# Recognition of a polar loop surface on a PadR domain by a nanobody

A surface made of loops and charged side chains offers little hydrophobic area to bury, so a binder must replace its water with well-placed polar partners. That was the problem posed by this site on the PadR N-terminal domain-containing transcription regulator from Levilactobacillus.

Target sequence: MIPFLILGLLKEEAGSYGYELLTYMRERHFDYVIHYTKGSFYYNLQQLAAKALLEQLPPTTSGTKETRYQLTATGETEFRRLFQKYGRINDTTAMAFYAVLLFADQAPDLMPDLLNFQITAAREKIRLTEQSLRTTPNLPNNYSRILANTVEHHRVNLQWFRQLQQTYH

Starting nanobody: EVQLQESGGGLVQAGGSLRLSCAASGSGVIINYAGWYRQAPGKQREVVAVITRRGKADYVDSVKGRFTISRDNAKNTVYLQMNSLKPEDTAVYYCNVSLTAGRIRTEWGKGTLVTVSS

Structure prediction before any mutation:
Amino acid sequence: MIPFLILGLLKEEAGSYGYELLTYMRERHFDYVIHYTKGSFYYNLQQLAAKALLEQLPPTTSGTKETRYQLTATGETEFRRLFQKYGRINDTTAMAFYAVLLFADQAPDLMPDLLNFQITAAREKIRLTEQSLRTTPNLPNNYSRILANTVEHHRVNLQWFRQLQQTYH
Amino acid sequence: EVQLQESGGGLVQAGGSLRLSCAASGSGVIINYAGWYRQAPGKQREVVAVITRRGKADYVDSVKGRFTISRDNAKNTVYLQMNSLKPEDTAVYYCNVSLTAGRIRTEWGKGTLVTVSS
Repeated sequence: MIPFLILGLLKEEAGSYGYELLTYMRERHFDYVIHYTKGSFYYNLQQLAAKALLEQLPPTTSGTKETRYQLTATGETEFRRLFQKYGRINDTTAMAFYAVLLFADQAPDLMPDLLNFQITAAREKIRLTEQSLRTTPNLPNNYSRILANTVEHHRVNLQWFRQLQQTYH
Repeated sequence: EVQLQESGGGLVQAGGSLRLSCAASGSGVIINYAGWYRQAPGKQREVVAVITRRGKADYVDSVKGRFTISRDNAKNTVYLQMNSLKPEDTAVYYCNVSLTAGRIRTEWGKGTLVTVSS
């Protein structure tokens, strides 16, 4: 996922530094869409350049360690391949909490605190995501569609955790 | 088809000014990342100035304060204003643009000669 995202961002913003791409991702709350770290991002950026899917642009300032990037023709082909690849994935709805629930009758004393944690986490995710929808200037239309769908998933889970509380109190 | 038209080169006295233009034409063409490069006789082509889609500009140290890169998105054109020219600025100047209209394309201009006399 991270390589595809880097290629897509550089299609729109050719000549970006890696840190500018990370700043863009943080400001647009991409951590709501995918899990990533600064380390995993830069590892993938460097791998894309090593595979000649990106080219490094000449530095304007001597001695700088920062590099501007853009896609190569091969990188464009890889972007289109990954676009089709990820567009054909139908993700599962698997959650770590499903494993907890499968065995909940073996540890019912642990369930009330775990359900309170999940309810609190779901409320906070809804609050933060709705705040982002209201307050982020120039949010791309398709990104707001993603955030809106994410909120609805958290609302379904919130309702479900509250129903489970009726069983495990 | 994409076409790049460079203009504005020529002969100028030291301390003078020139303005280079690089206009892109073609169906659906949008200039993304762009820059001006130069190649003096017997030397490698070097970057002079770059500009991002959003207008962020950077310059090589030897031209900072003298050269200004700019863009006009309505005209699909990139400019290089060269002030306080020195004989060391004598080179063939090339524009290089990355174009985004579906697929990524990188295009080089044919080059325009700038000669700065003492």

All structures and effects described here were computed by modelling the interface, not measured. Numbering runs sequentially along each chain and follows no antibody scheme. Mutations were made only in the nanobody, and each round was compared with the reference, the best design up to that point.

## Round 1: N32L, R103F, I104R

Asn32 in CDR1 hydrogen-bonded to the backbone of target Lys11, Glu12 and Ala14. In CDR3, Arg103 lay against target Glu76, and Ile104 against target Lys11. The mutations were predicted to weaken binding. No reliable pose emerged, but leucine cannot reproduce the amide's hydrogen bonds, which may have contributed.

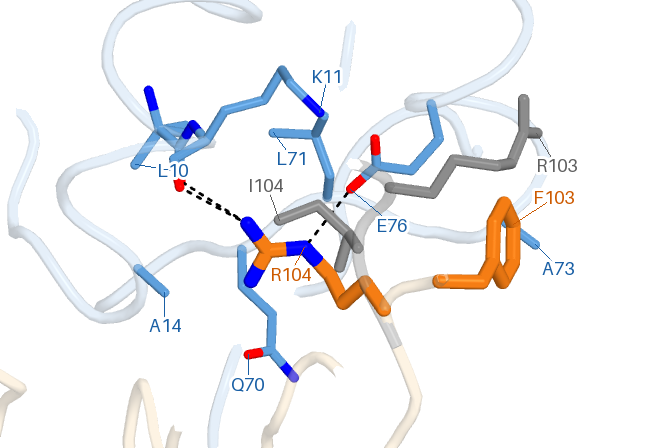
I104R and R103F near target Lys11 and Glu76, with old side chains gray, new ones orange and target residues blue. The close-ups each come from a single predicted structure, whose polar contacts are dashed; the text counts only contacts that most of the models share.

## Round 2: D58S, G102S

Asp58 in CDR2 formed a salt bridge with target Arg68 and a hydrogen bond with target Tyr17, while the Gly102 backbone in CDR3 bonded to target Lys11. Predicted affinity was far lower, and the variant could not be placed with confidence. Serine, short and neutral, would forfeit the salt bridge.

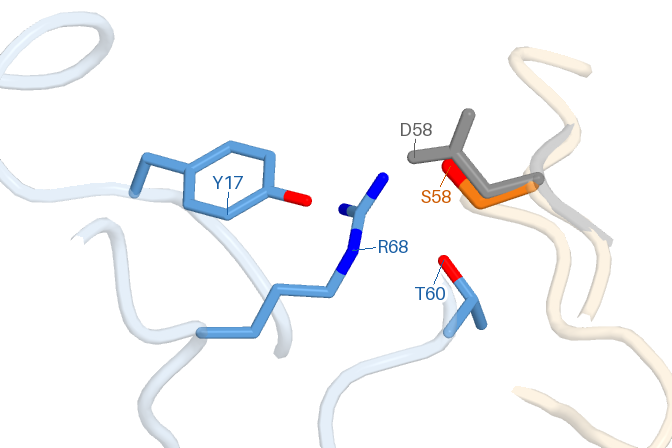
D58S, superimposed on the reference pose, with target Tyr17, Thr60 and Arg68.

## Round 3: R54Y, K56L, I104N

Arg54 and Lys56 in CDR2 paired with target Glu13 and Glu20, respectively, and Ile104 rested on target Lys11. This combination was expected to hurt badly. Its geometry remained uncertain, although removing positive charges opposite an acidic patch was a plausible cause.

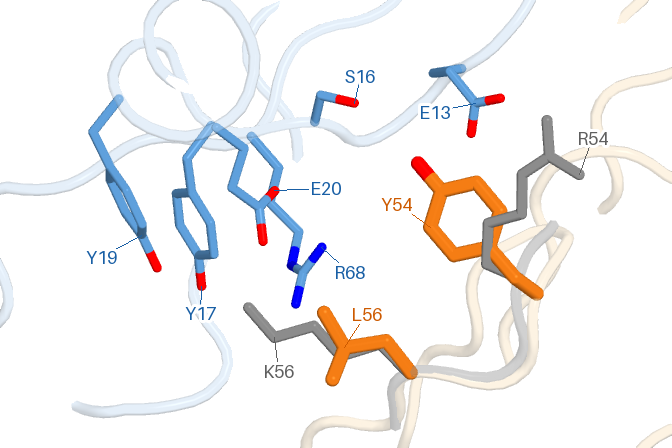
R54Y and K56L, overlaid on the reference pose, beside target Glu13 and Glu20.

## Round 4: D58T, Y59W

Asp58 engaged target Tyr17, Thr60 and Arg68, whereas its neighbour Tyr59 only grazed that threonine. The modelled interaction got much weaker, leaving no dependable structure. As in round 2, the missing carboxylate was a likely culprit, though neither round tested it alone.

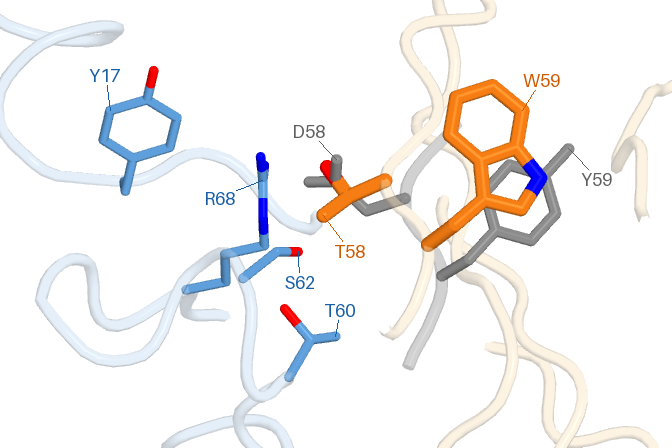
D58T and Y59W with target Tyr17, Thr60, Ser62 and Arg68.

## Round 5: D58E, Y59W, T106Y

Asp58 was paired with target Arg68, Tyr59 skimmed target Thr60, and Thr106 in CDR3 scarcely reached target Glu55 and Gln70. The set was predicted to be advantageous and became the reference.

Glu58 kept the salt bridge and the bond to target Tyr17, and added a hydrogen bond to target Thr60. Tyr106 lay on target Gln70 and bonded to the backbone of target Leu71. Trp59 remained peripheral, and binder Ser98 lost its bond to target Gln70. Longer reach at 58 and 106, with the negative charge preserved, probably accounted for the gain.

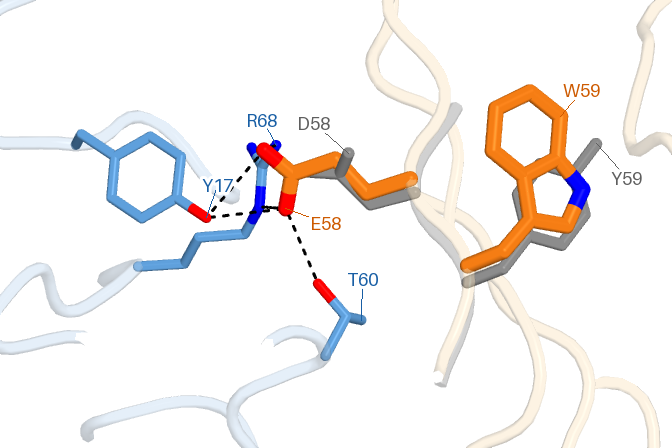
D58E and Y59W with target Tyr17, Thr60 and Arg68.

## Round 6: Y33N, G102R, R103K

Tyr33 in CDR1 nestled among target Ala14, Gly15, Leu57 and Arg68. The Gly102 backbone bonded to target Lys11, and Arg103 leaned on target Glu76. Predicted affinity fell sharply, with no trustworthy pose. Asparagine probably could not cover the surface beneath the ring, though the CDR3 mutations may also have mattered.

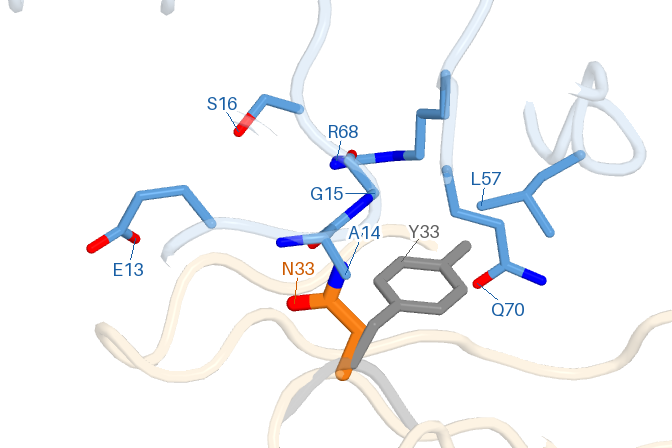
Y33N, placed on the reference pose, among target Ala14, Gly15, Leu57 and Arg68.

## Round 7: R53E, G102N

Arg53 in CDR2 donated a hydrogen bond to the backbone of target Glu12, and Gly102 met target Lys11 through its main chain. The pair was predicted to be severely damaging. New contacts could not be assigned, but glutamate would remove the donor and bring negative charge toward an acidic stretch.

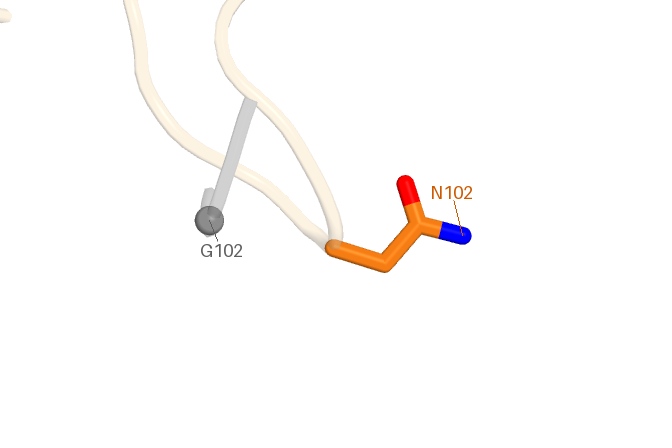
G102N on the reference pose, with no target residue near enough to be drawn.

## Round 8: Y33H, K56Q

Tyr33 covered the patch around target Ala14 and Leu57, while Lys56 bonded to target Tyr19 and paired with target Glu20. These mutations were predicted to weaken binding greatly, and no clear arrangement resulted. A smaller, more polar ring, a lost salt bridge, or both could have been responsible.

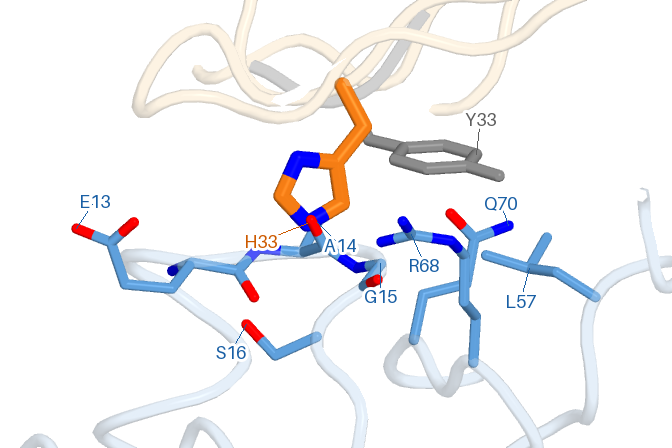
Y33H, superimposed on the reference pose, near target Ala14, Gly15, Leu57 and Arg68.

## Round 9: S98T, I104N, Y106T

In CDR3, Ser98 brushed target Ala14 and Gln70, Ile104 lay against target Lys11 and Leu71, and Tyr106 engaged target Gln70 and Leu71. The modelled interaction got stronger, and all three mutations were carried forward.

Thr98 and the restored Thr106 both hydrogen-bonded to target Gln70. Asn104 bonded to the backbone of target Lys11 while keeping its main-chain link to target Glu76, and binder Arg103 gained a bond to target Thr77. Polar pairing apparently outweighed the lost packing. I104N had also appeared in round 3, which pointed suspicion there toward the CDR2 mutations.

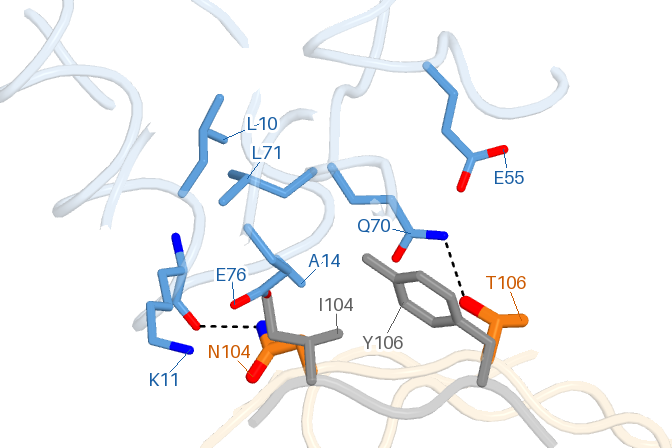
I104N and Y106T with target Lys11, Gln70, Leu71 and Glu76.

## Round 10: G102T, T106K

Gly102 held target Lys11 by a backbone hydrogen bond, and Thr106 bonded to target Gln70. Predicted affinity was higher, making this variant the reference.

Lys106 stretched along target Gln70 and Glu55, formed a salt bridge with the latter and bonded to the backbone of target Leu71. Thr102 kept the backbone bond to target Lys11, now joined by binder Ala101, while framework Val47 left target Thr60. The new charge pair was the likeliest benefit, although its share was not isolated.

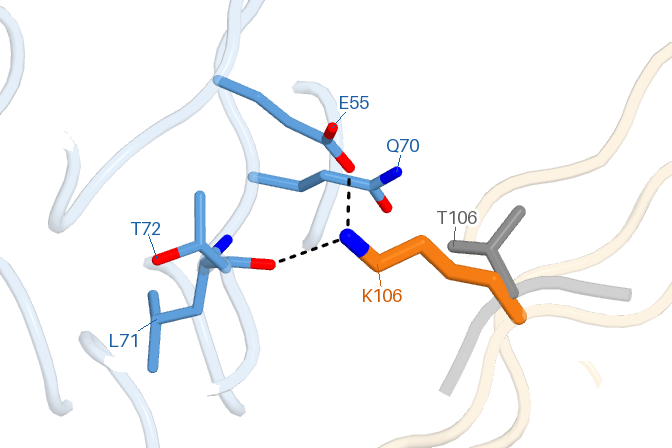
T106K beside target Glu55, Gln70 and Leu71.

## Round 11: V50K, K56P, T98L

Val50 in CDR2 sat against target Thr60, Lys56 engaged target Tyr19 and Glu20, and Thr98 contacted target Ala14 and Gln70. The mutations were expected to hurt severely. No convincing pose was found, but proline and leucine would remove polar partners, and lysine at 50 might bury an unpaired charge.

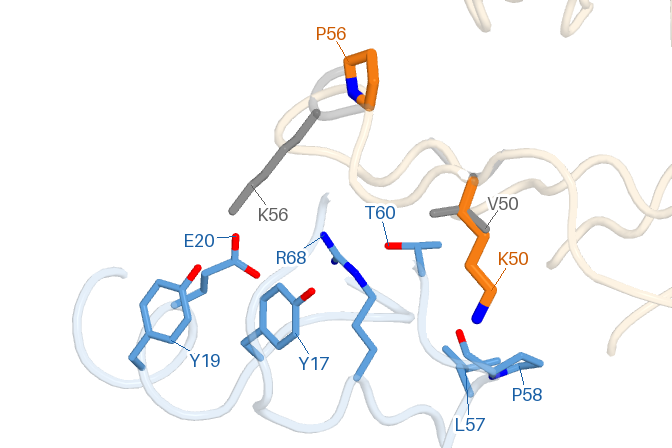
K56P and V50K, overlaid on the reference pose, with target Tyr19, Glu20 and Thr60.

## Round 12: R54D, E58L, T102D

Arg54 and Glu58 formed salt bridges with target Glu13 and Arg68, respectively, and the Thr102 backbone bonded to target Lys11. The modelled interaction became far weaker and its geometry unresolved. Reversing the charge at 54 and erasing it at 58 probably spoiled the electrostatic match of CDR2.

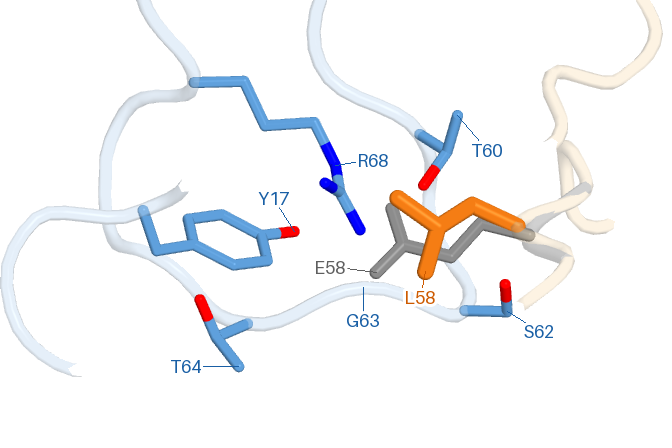
E58L, placed on the reference pose, near target Tyr17, Thr60 and Arg68.

## Round 13: R53N, R54W, K56P

Arg53 bonded to the backbone of target Glu12, and Arg54 and Lys56 paired with target Glu13 and Glu20. Replacing them was predicted to be highly damaging.

Trp54 hydrogen-bonded to target Glu13 and Ser16 and spread over them and target Glu20, but Asn53 and Pro56 made only glancing contact. Binder Tyr33 also lost touch with target Arg68. The added packing seemingly could not substitute for the basic side chains.

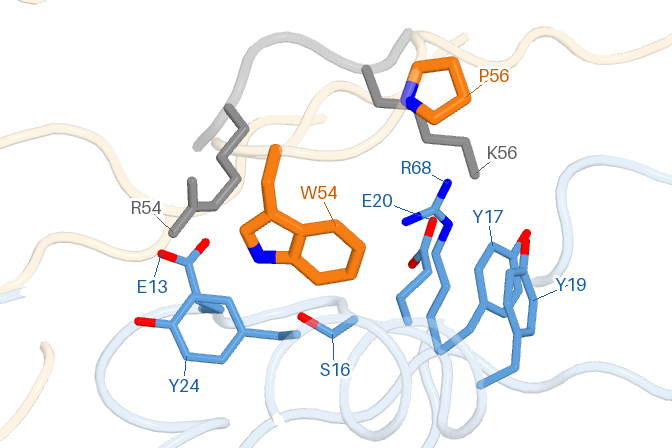
R54W and K56P with target Glu13, Ser16, Tyr19 and Glu20.

## Round 14: Y33S, T100D

Tyr33 lay across target Ala14, Gly15, Leu57 and Arg68, whereas Thr100 in CDR3 had no consistent partner. Predicted affinity was much lower, and the complex could not be reliably modelled. Losing the ring was the simplest explanation, though an added negative charge could also have been costly.

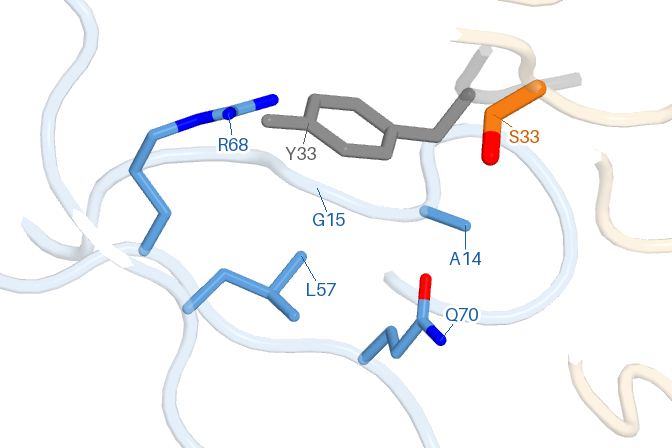
Y33S among target Ala14, Gly15, Leu57 and Arg68.

## Round 15: Y33R, T98N

Tyr33 and Thr98 both rested on target Ala14, and Thr98 also bonded to target Gln70. The pair was predicted to weaken binding markedly. No pose was secure, but arginine would plausibly fit the ring's place poorly and bring like charge near target Arg68.

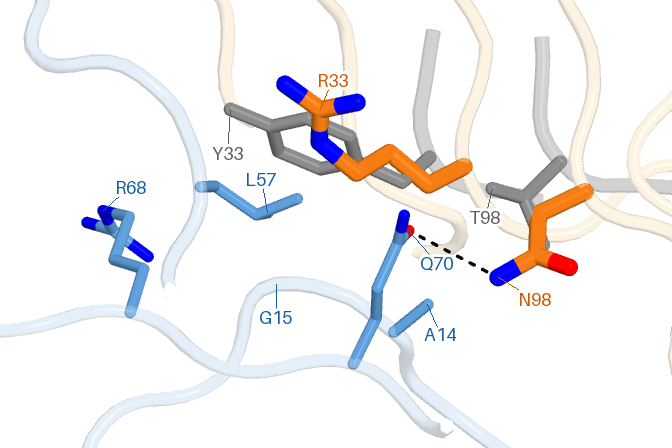
Y33R and T98N with target Ala14, Arg68 and Gln70.

## Round 16: W59Y, T98A, K106T

By now Trp59 lay on target Ser62, with main-chain bonds to target Thr61 and Ser62. Thr98 bonded to target Gln70, and Lys106 paired with target Glu55. The modelled interaction got much weaker, without a credible pose. Loss of the CDR3 hydrogen bond and salt bridge was a reasonable explanation, though the smaller ring at 59 could not be excluded.

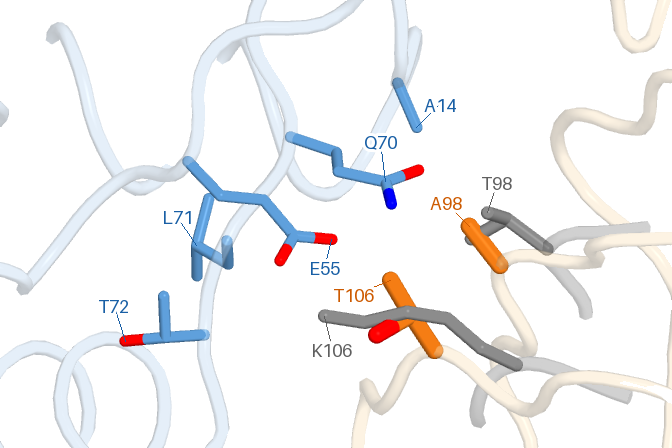
K106T and T98A near target Ala14, Glu55 and Gln70.

## Round 17: Y33L, K56N, R103N

Tyr33 spanned target Ala14, Gly15, Leu57 and Arg68, Lys56 engaged target Tyr19 and Glu20, and Arg103 bonded to target Ala73 and Thr77. These substitutions were expected to hurt greatly, so the reference stood.

Leu33 retained most of the ring's neighbours but missed target Arg68. Asn56 offered target Glu20 a hydrogen bond in place of a salt bridge, and Asn103 hardly reached the target. Binder Tyr37, Val50 and Thr98 also lost packing. Together these losses probably outweighed new contacts by binder Glu58 and Asp61.

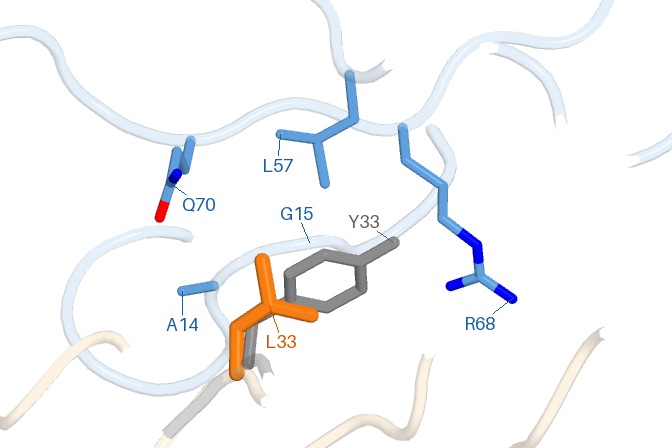
Y33L with target Ala14, Gly15, Leu57 and Arg68.

## The resulting design: D58E, Y59W, S98T, G102T, I104N, T106K

The best design overall came from round 10. Its predicted affinity was far higher than that of the starting nanobody, and its interface was modelled with moderate confidence.

Final nanobody: EVQLQESGGGLVQAGGSLRLSCAASGSGVIINYAGWYRQAPGKQREVVAVITRRGKAEWVDSVKGRFTISRDNAKNTVYLQMNSLKPEDTAVYYCNVTLTATRNRKEWGKGTLVTVSS

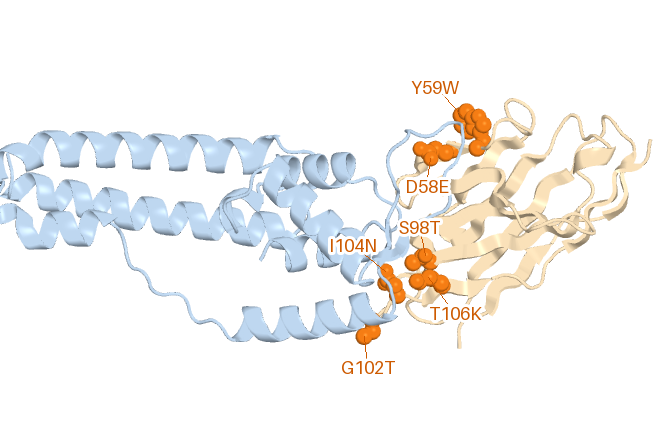
The final complex, with the target pale blue, the binder pale orange and side chains that differ from the start as orange spheres.

## What this target wants from a binder

The predictions favored charges matched locally: binder Arg54 and Lys56 opposite target Glu13 and Glu20, Glu58 opposite target Arg68, and Lys106 opposite target Glu55. They also favored side chains able to hydrogen-bond to exposed target backbone, as binder Asn32, Arg53, Arg103 and Asn104 did, and a small hydroxyl-bearing residue at 98 facing target Gln70. Binder Tyr33 supplied broad aromatic packing, while Trp59 lay along the loop around target Ser62.

Because mutations always came in groups, these preferences remain inferences. Still, every variant that replaced binder Tyr33, removed the carboxylate at 58, or took a positive charge from 53, 54 or 56 had much lower predicted affinity. The models favored leaving that chemistry intact and refining the reach of polar groups, rather than exchanging them for hydrophobic bulk.